# Nanobody edits against a Sel1 repeat family protein

The target is a Sel1 repeat family protein: MILHKIEQIVYAWLPLFDSTRQGRQNALSEVQAEYAQGQYYEKLALEHHQTFERLHAYQPTSENNPAIQDKRNAVWNFLSAALKGHRDSQYKLGLCYLNGELGLDKNYTHAQEWLEKAAKQGHPEAIKTLMYSYSQIAF

The starting nanobody, numbered sequentially rather than by an antibody scheme, is: QVQLVESGGALVQPGGSLRLSCAASGFALKKYLMRWYRQAPGKEREWVAGMTRSGSILSYEDSVKGRFTISRDDARNTVYLQMNSLKPEDTAVYYCNVILDRIYWGQGTQVTVSS

Modelled complex:
């Protein structure tokens, strides 16, 4: 819920980088680093979740659980990169909304929006995911 | 209430044309991915065509590329499937769907391509 509001606010205020050659090169490098950082926190969330379960059994989730913060950090990095136009981050965020991953609630409207942005940039799986991954078995 | 109603299915000769309509109510079509599926007798329902919410990406199953065209009329809240150069293999019940909080399907319209 709060991550949805953050996306809307950041998208409205996040300036596009200048189209100059240097600005484009800097933007691509920074955006790729954000994507990598998102992947790092996603991996860390898995590791911390496994450690937390081993040490605490089925303890109630809290802000002290490091896996929760890791998931928030992962989403923030993917969202920041996706808002700057990073194709793989847009696809990743679309999947997260589709499947309810990284602490996001499932949201098929947001999933469609992000997957379409990735598809417009030629993401190899985004069209396939849009057209097939929502399908349910015929009734 | 979300509702999809397909229409326009008919018996046509091979090589003929048909235009299917999917009228939507309870939501605005232009906000969502719209897809056409079909189900031939004794077969699984298969994807035919899709249009993203912006309308900027149109995608088709290989066997219908160049023959079928998906389009949308926002004022009528209706998505269309123009089917040209119809073949007996196109014989099926055609369905549209939309994904909001879940997948909603219409009841289908029968297309029969036969001499």
């Amino acid at each position: 819920m709060i991550l949805h509001k953050i996306e809307q606010i950041v998208y409205a205020w996040l300036p596009l980088f200048d189209s100059t050659r240097q600005g484009r090169q800097n933007a691509l490098s920074e955006v790729q680093a954000e994507y990598a950082q998102g992947q790092y926190y996603e991996k860390l969330a898995l590791e911390h979740h496994q450690t937390f379960e081993r040490l605490h059994a089925y303890q109630p989730t809290s802000e002290n659980n490091p896996a929760i913060q890791d998931k928030r950090n992962a989403v923030w990095n993917f969202l920041s990169a996706a808002l700057k136009g990073h194709r793989d981050s847009q696809y990743k965020l679309g999947l997260c909304y589709l499947n309810g991953e990284l602490g996001l609630d499932k949201n098929y409207t947001h999933a469609q929006e992000w997957l379409e942005k990735a598809a417009k940039q030629g993401h190899p799986e985004a069209i396939k995911t849009l057209m097939y991954s929502y399908s349910q078995i015929a009734f | 209430q979300v509702q999809l109603v397909e229409s326009g299915g008919a018996l046509v000769q091979p090589g003929g044309s048909l235009r299917l309509s999917c009228a939507a109510s309870g939501f605005a079509l232009k906000k969502y991915l719209m897809r056409w599926y079909r189900q031939a007798p004794g077969k699984e329902r298969e994807w035919v065509a899709g249009m993203t919410r912006s309308g900027s990406i149109l995608s088709y199953e290989d066997s219908v590329k160049g023959r079928f065209t998906i389009s949308r009329d926002d004022a009528r809240n209706t998505v269309y499937l123009q089917m040209n150069s119809l073949k007996p293999e196109d014989t099926a019940v055609y369905y549209c769907n939309v994904i909001l909080d879940r997948i909603y399907w219409g009841q289908g319209t029968q297309v029969t391509v036969s001499s």

Every structure and effect on binding described here is computed, not measured.

(1) The CDR3 edit D101S leaves predicted binding about the same. It exchanges a negative charge for a small, neutral hydroxyl group. Neither nanobody can be placed reliably on the target, so there are no contacts to compare. The starting sequence remains the working design.

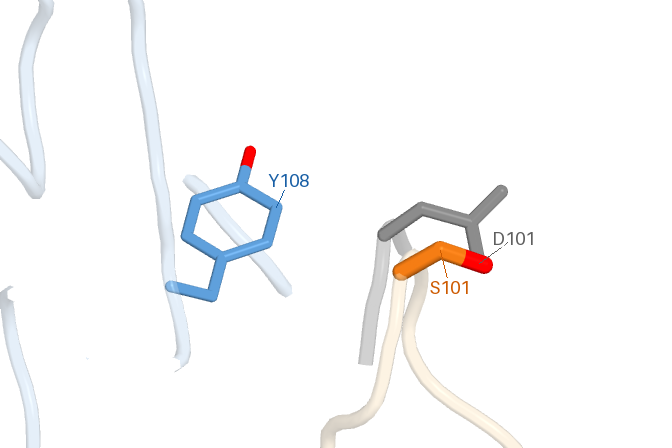
Binder edit D101S near target Y108, with the old side chain in gray, the new one in orange and target residues in blue. Throughout, dashed lines are the polar contacts of just the one model drawn; some don't hold up in repeat predictions, and the text doesn't count them.

(2) Combining S54P in CDR2 with L100G, D101N and I103M in CDR3 gives a poorer predicted binder. Proline restricts a backbone and glycine loosens it, so both loops could change shape. The binding arrangement is still uncertain, however, and contacts cannot explain the decline. The edits are dropped.

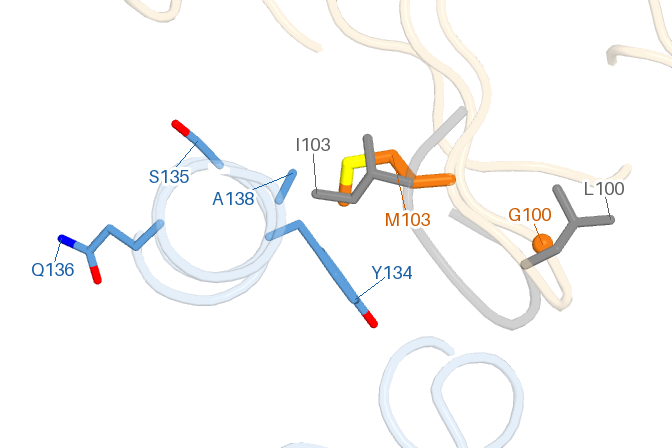
Binder edits I103M and L100G with target Y134, S135, Q136 and A138.

(3) With L33V, S59D and I99W, one edit in each CDR, the variant is neither a better nor a poorer predicted binder. A shorter aliphatic side chain, an added acid and a bulky aromatic ring together still yield no dependable placement. The working design is unchanged.

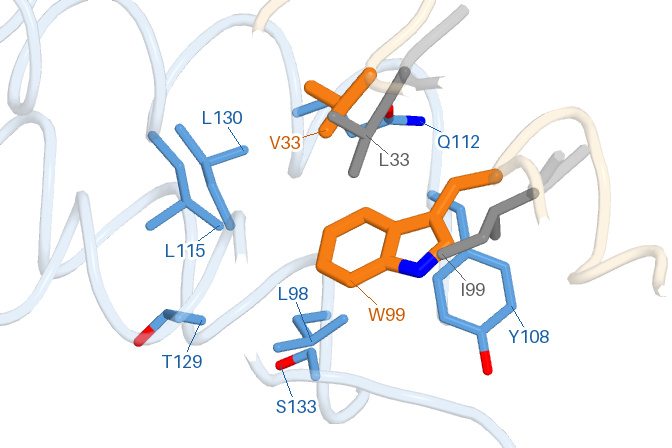
Binder edits I99W and L33V among target residues including Y108, Q112, L115 and L130.

(4) The CDR3 edits I99V, L100G and I103E make a better predicted binder. For the first time, the nanobody takes a defined position on the target. Its V99 rests against target Y134 and forms a backbone hydrogen bond to Q112. Binder G100 only grazes target Y108, T109 and Q112, while binder E103 brushes target Y134 and S135. Less hydrophobic bulk may let the loop settle, although no single edit can be credited, and L100G was also part of the poorer variant 2. All three edits enter the working design.

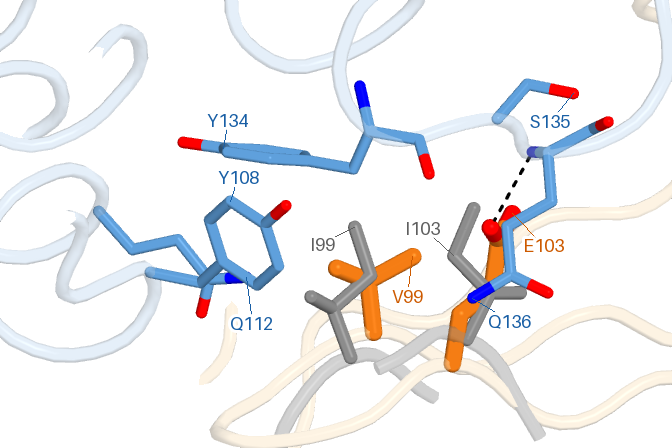
Binder edits I99V and I103E with target Q112, Y134, S135 and Q136.

(5) The variant carrying Y32N, R35T, R53N and S56W is a far poorer predicted binder. In the working design, binder Y32 has no stable partner, but R35 lies against target M131 and hydrogen-bonds to its backbone. Binder R53 forms a salt bridge with target E113, and binder S56 hydrogen-bonds to target E116. After the edits, the complex is no longer well defined. Disturbing several polar contacts at once is a plausible cause, and the edits are discarded.

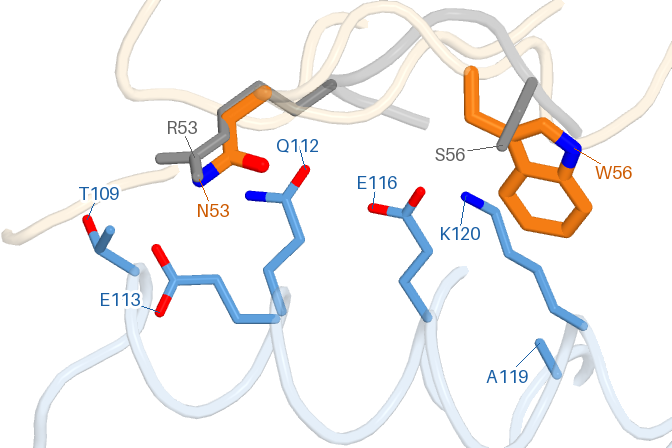
Binder edits R53N and S56W with target E113, E116 and K120.

(6) I57V, D101S and R102G together leave predicted binding essentially level. Binder V57 lies against target A119 and K120, as the isoleucine did. Binder position 101 gives up only a faint touch on target T109, and position 102 has no lasting contact either way. Elsewhere, binder R35 gains a hydrogen bond to the backbone of target Y134, binder S56 meets target K120, and binder E103 bonds to target S135. These additions bring no clear advantage, and the edits are not kept.

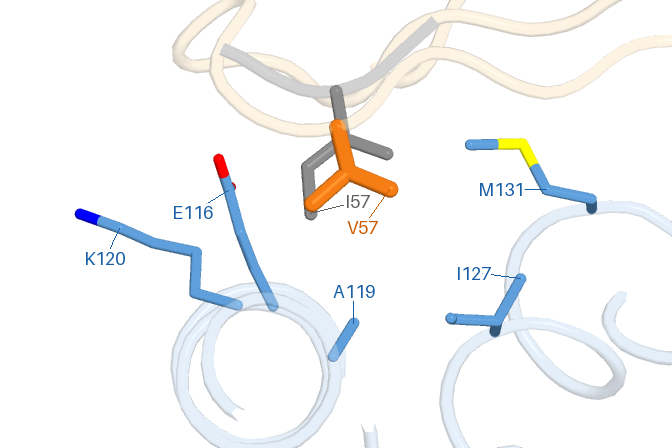
Binder edit I57V with target A119, K120 and I127.

(7) When T52I and S54D accompany I57V and R102G, the result is a better predicted binder. Binder T52 and S54 both hydrogen-bonded to target E116. Now I52 lies against target E116 and K120, and binder D54 forms a salt bridge with that lysine. This pairing plausibly suits a helix whose long side chains offer nonpolar stems as well as charged tips. Binder V57 contacts target K120 and I127 in place of A119 and K120, and the backbone of binder G102 bonds to target Q136. Binder R53 moves its salt bridge from target E113 to E116, which loses its bond to binder S56, and binder R35 gains a bond to the target Y134 backbone. Comparison with variant 6 points toward T52I and S54D, though neither is isolated. All four edits are carried forward.

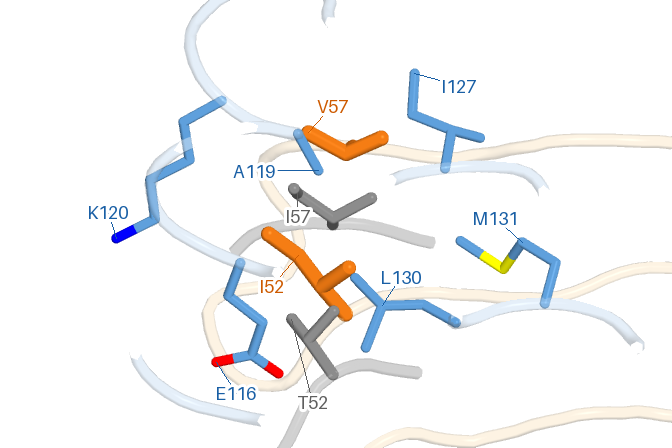
Binder edits I57V and T52I with target E116, A119, K120 and I127.

(8) R53G, S59D, G100D and G102H produce a poorer predicted binder. Binder position 53 trades its salt bridge and packing with target E116 for a backbone hydrogen bond. Binder D59 touches target I127 as well as M131, placing a charge beside nonpolar side chains. Binder D100 keeps the backbone bond to target Q136, whereas H102 of the same loop loses it. Binder D101 gains a bond to target T109, but binder L33 and Y37 lose contacts with target M131. The cost cannot be assigned to one edit, and none is adopted.

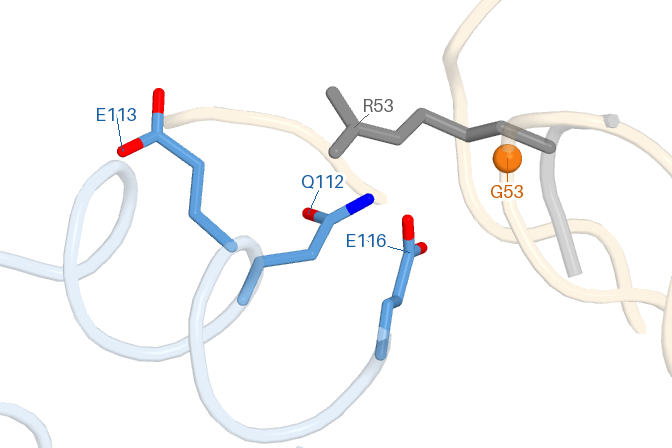
Binder edit R53G with target Q112, E113 and E116.

(9) The CDR2 edits G50N, R53H and S56N make a much poorer predicted binder. Binder G50 and S56 were only lightly in contact with target M131 and K120, respectively, while binder R53 held the salt bridge to target E116. The variant has no reliable placement. Crowding where glycine left room, or a poor fit for the histidine ring, could contribute. The working design stands.

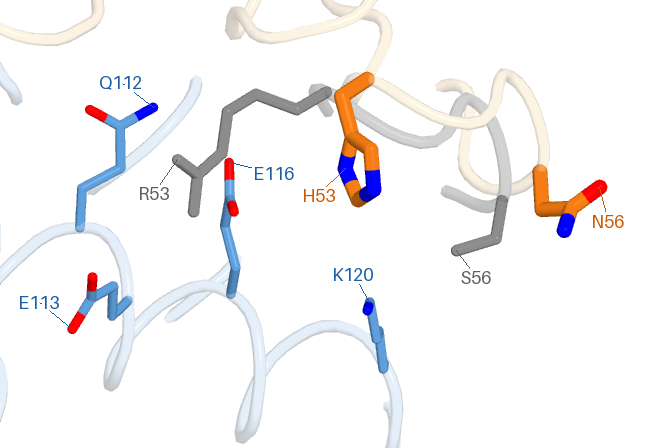
Binder edits R53H and S56N, laid onto the earlier design's pose, with target E113, E116 and K120.

(10) On its own, G100L gives a far poorer predicted binder. Restoring the original leucine removes the backbone hydrogen bond to target Q136 and supplies no steady contact in return. The losses spread: binder L33 leaves target M131, and target Y134 loses both its packing with binder V99 and its backbone bond with binder R35. Leucine probably hinders the close approach of CDR3, through its bulk or its backbone preferences. G100 is retained.

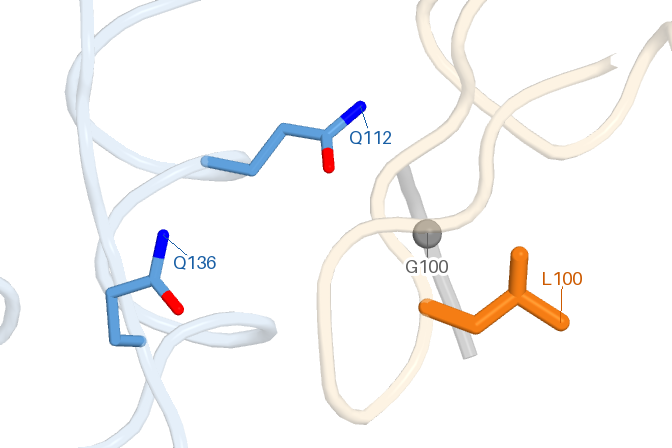
Binder edit G100L with target Q112 and Q136.

(11) A variant with I52V, R53Y and E103F is a much poorer predicted binder. Binder I52 and R53 both contacted target E116. Binder E103 lay against target S135 and I137, hydrogen-bonding to S135 and to the backbone of Q136 and I137. Phenylalanine cannot make those side-chain bonds, and tyrosine cannot keep the arginine's salt bridge. Any of the edits may contribute to the loss of a defined complex, and all are dropped.

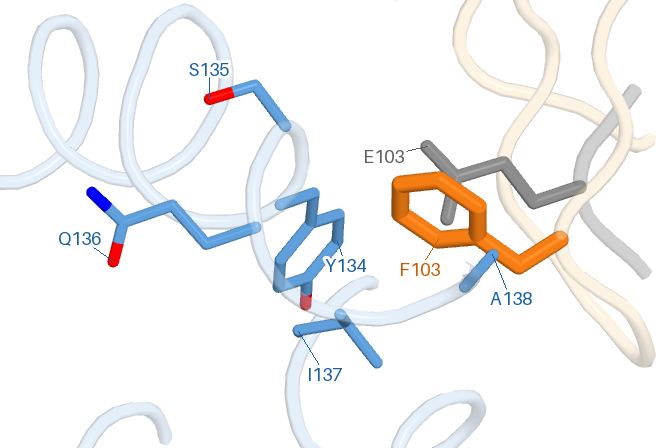
Binder edit E103F with target residues Y134 through A138.

(12) The single edit R53T yields a better predicted binder. Arginine packed against target E116 and formed a salt bridge with it, whereas threonine hydrogen-bonds to the same glutamate through both its backbone and its hydroxyl. A short side chain has less freedom to lose on binding, which may outweigh the value of an exposed charge pair. The result also suggests that losing the arginine's charge does not by itself explain variants 5, 8, 9 and 11. T53 joins the working design.

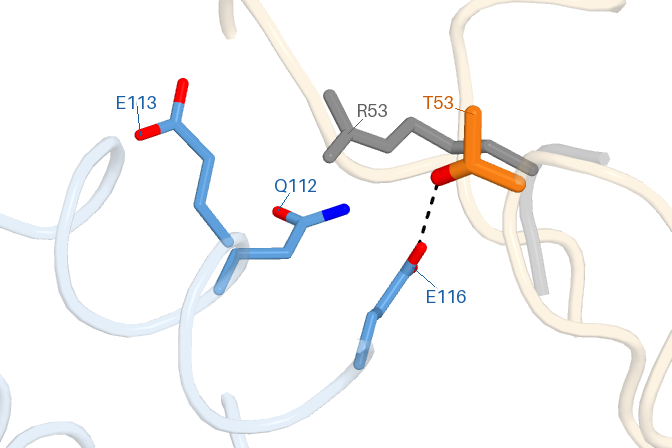
Binder edit R53T with target Q112, E113 and E116.

(13) S59G turns the working design into a far poorer predicted binder. The serine sat against target M131, which glycine scarcely reaches, and binder W105 also loses its contact with target F139. The penalty is large for so small a contact change. Added backbone flexibility or a shift in how the nanobody sits may account for it. S59 stays.

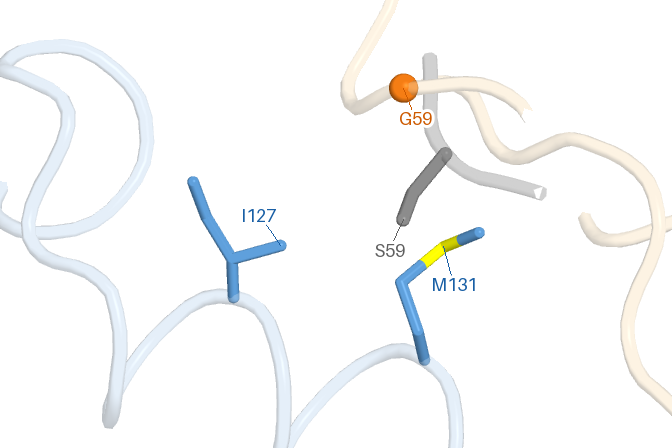
Binder edit S59G with target I127 and M131.

(14) With I52K, the nanobody is a much poorer predicted binder. Isoleucine lay against target E116 and K120, whereas the lysine variant cannot be placed with confidence. Although lysine could in principle pair with E116, it removes a branched nonpolar surface and brings positive charge near K120, which may be the greater effect. The edit is rejected.

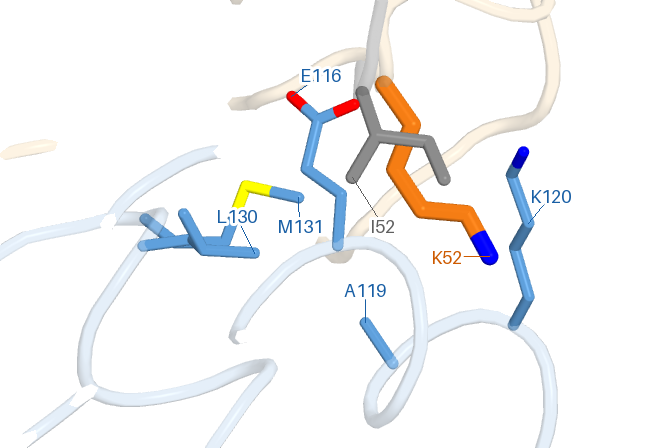
Binder edit I52K, laid onto the earlier design's pose, with target E116, A119 and K120.

(15) A28T, D54S and G102R together give a poorer predicted binder. Binder position 28 has no steady contact before or after. Binder S54 only skims target E116 and K120, so the salt bridge is gone, and binder R102 loses the light touch that glycine by now has on target Q136. Binder V99 and G100 also lose their contacts with target Q136, and binder E103 its bond to target S135, although binder R35 gains a bond to the target M131 backbone. Both the missing charge pair and a loosened CDR3 are possible causes. The edits are not kept.

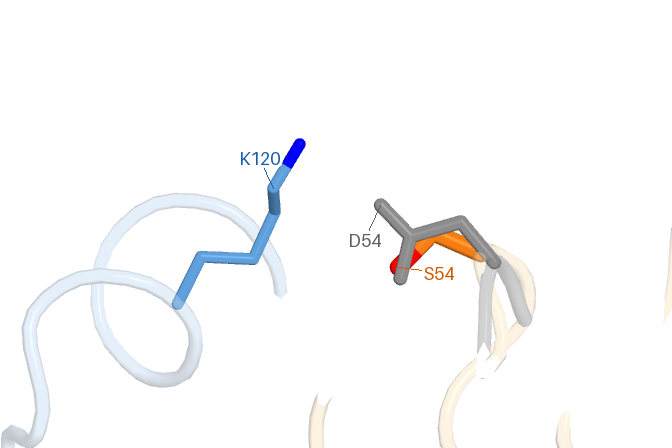
Binder edit D54S with target K120.

(16) R35Q alone makes a far poorer predicted binder. The arginine lay along target M131 and hydrogen-bonded to the backbone of L130 and Y134, where a helix gives way to a loop. With glutamine, no dependable arrangement remains. Being shorter and neutral, it probably cannot span the backbone carbonyls as arginine's guanidinium group does. R35 is retained.

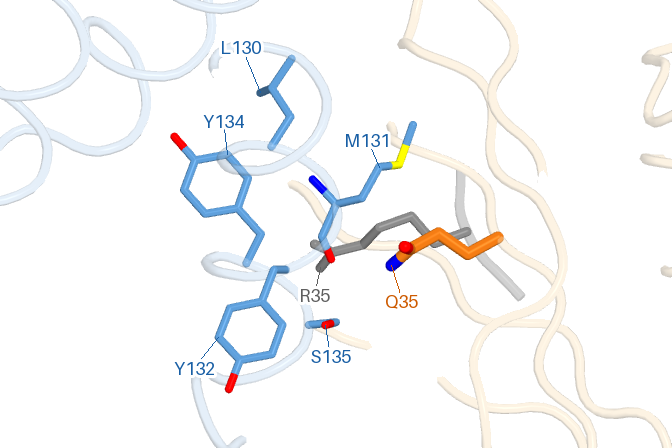
Binder edit R35Q with target L130, M131 and Y134.

(17) E103D results in a poorer predicted binder. The charge is the same, but the side chain is one methylene shorter. The glutamate's contacts with target S135, Q136 and I137 give way to packing against F139. Binder R35 swaps its bond to the target Y134 backbone for one to M131, and binder V99 loses its contacts with target Q112 and Q136. Reach therefore appears to matter, and E103 stays.

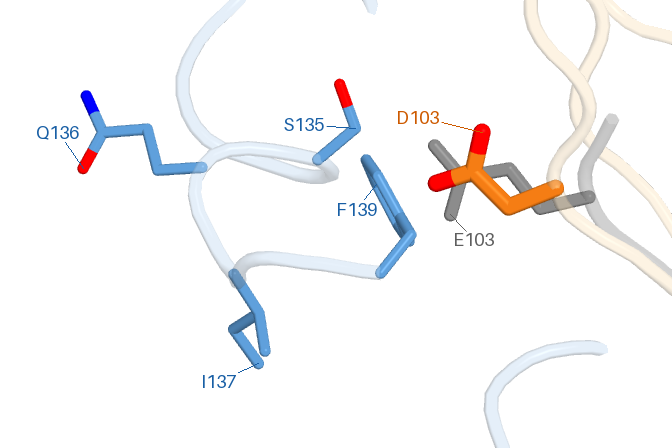
Binder edit E103D with target S135, Q136, I137 and F139.

The best design overall is variant 12, which carries T52I, R53T, S54D, I57V, I99V, L100G, R102G and I103E. It is a far better predicted binder than the starting nanobody, though its modelled interface is only moderately certain.

Its sequence is: QVQLVESGGALVQPGGSLRLSCAASGFALKKYLMRWYRQAPGKEREWVAGMITDGSVLSYEDSVKGRFTISRDDARNTVYLQMNSLKPEDTAVYYCNVVGDGEYWGQGTQVTVSS

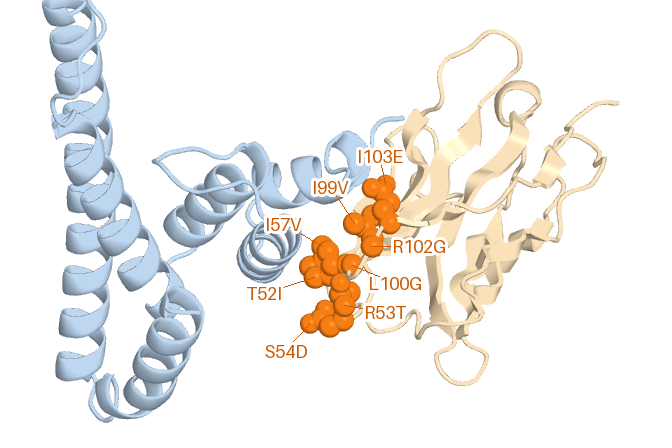
The whole final complex, with the target in pale blue, the binder in pale orange and side chains that differ from the start as orange spheres.

Along the target helix bearing E116 and K120, the predictions favor a compact CDR2 that mixes nonpolar and polar side chains. Binder position 52 suits a branched nonpolar residue, position 53 a short hydrogen-bond donor facing target E116, and position 54 probably an acid facing target K120. Binder V57 adds packing against target K120 and I127, though the edits at 54 and 57 are never tested alone.

Around target L130 to Y132, the predictions favor keeping the long arginine at binder position 35 to engage the target backbone, and serine at 59 against target M131. Binder L33 and the framework aromatics Y37 and W47 also contact this patch, while binder Y37 and W105 meet target F139.

For the target loop from Y134 to I137, they favor a CDR3 with little bulk: valine at 99, glycine at 100 and, less certainly, at 102, plus a glutamate at 103 long enough to reach the loop's backbone. The single edits predicted to weaken binding mark what to avoid in the binder: lysine at 52, leucine at 100, glycine at 59, and the shorter glutamine at 35 or aspartate at 103.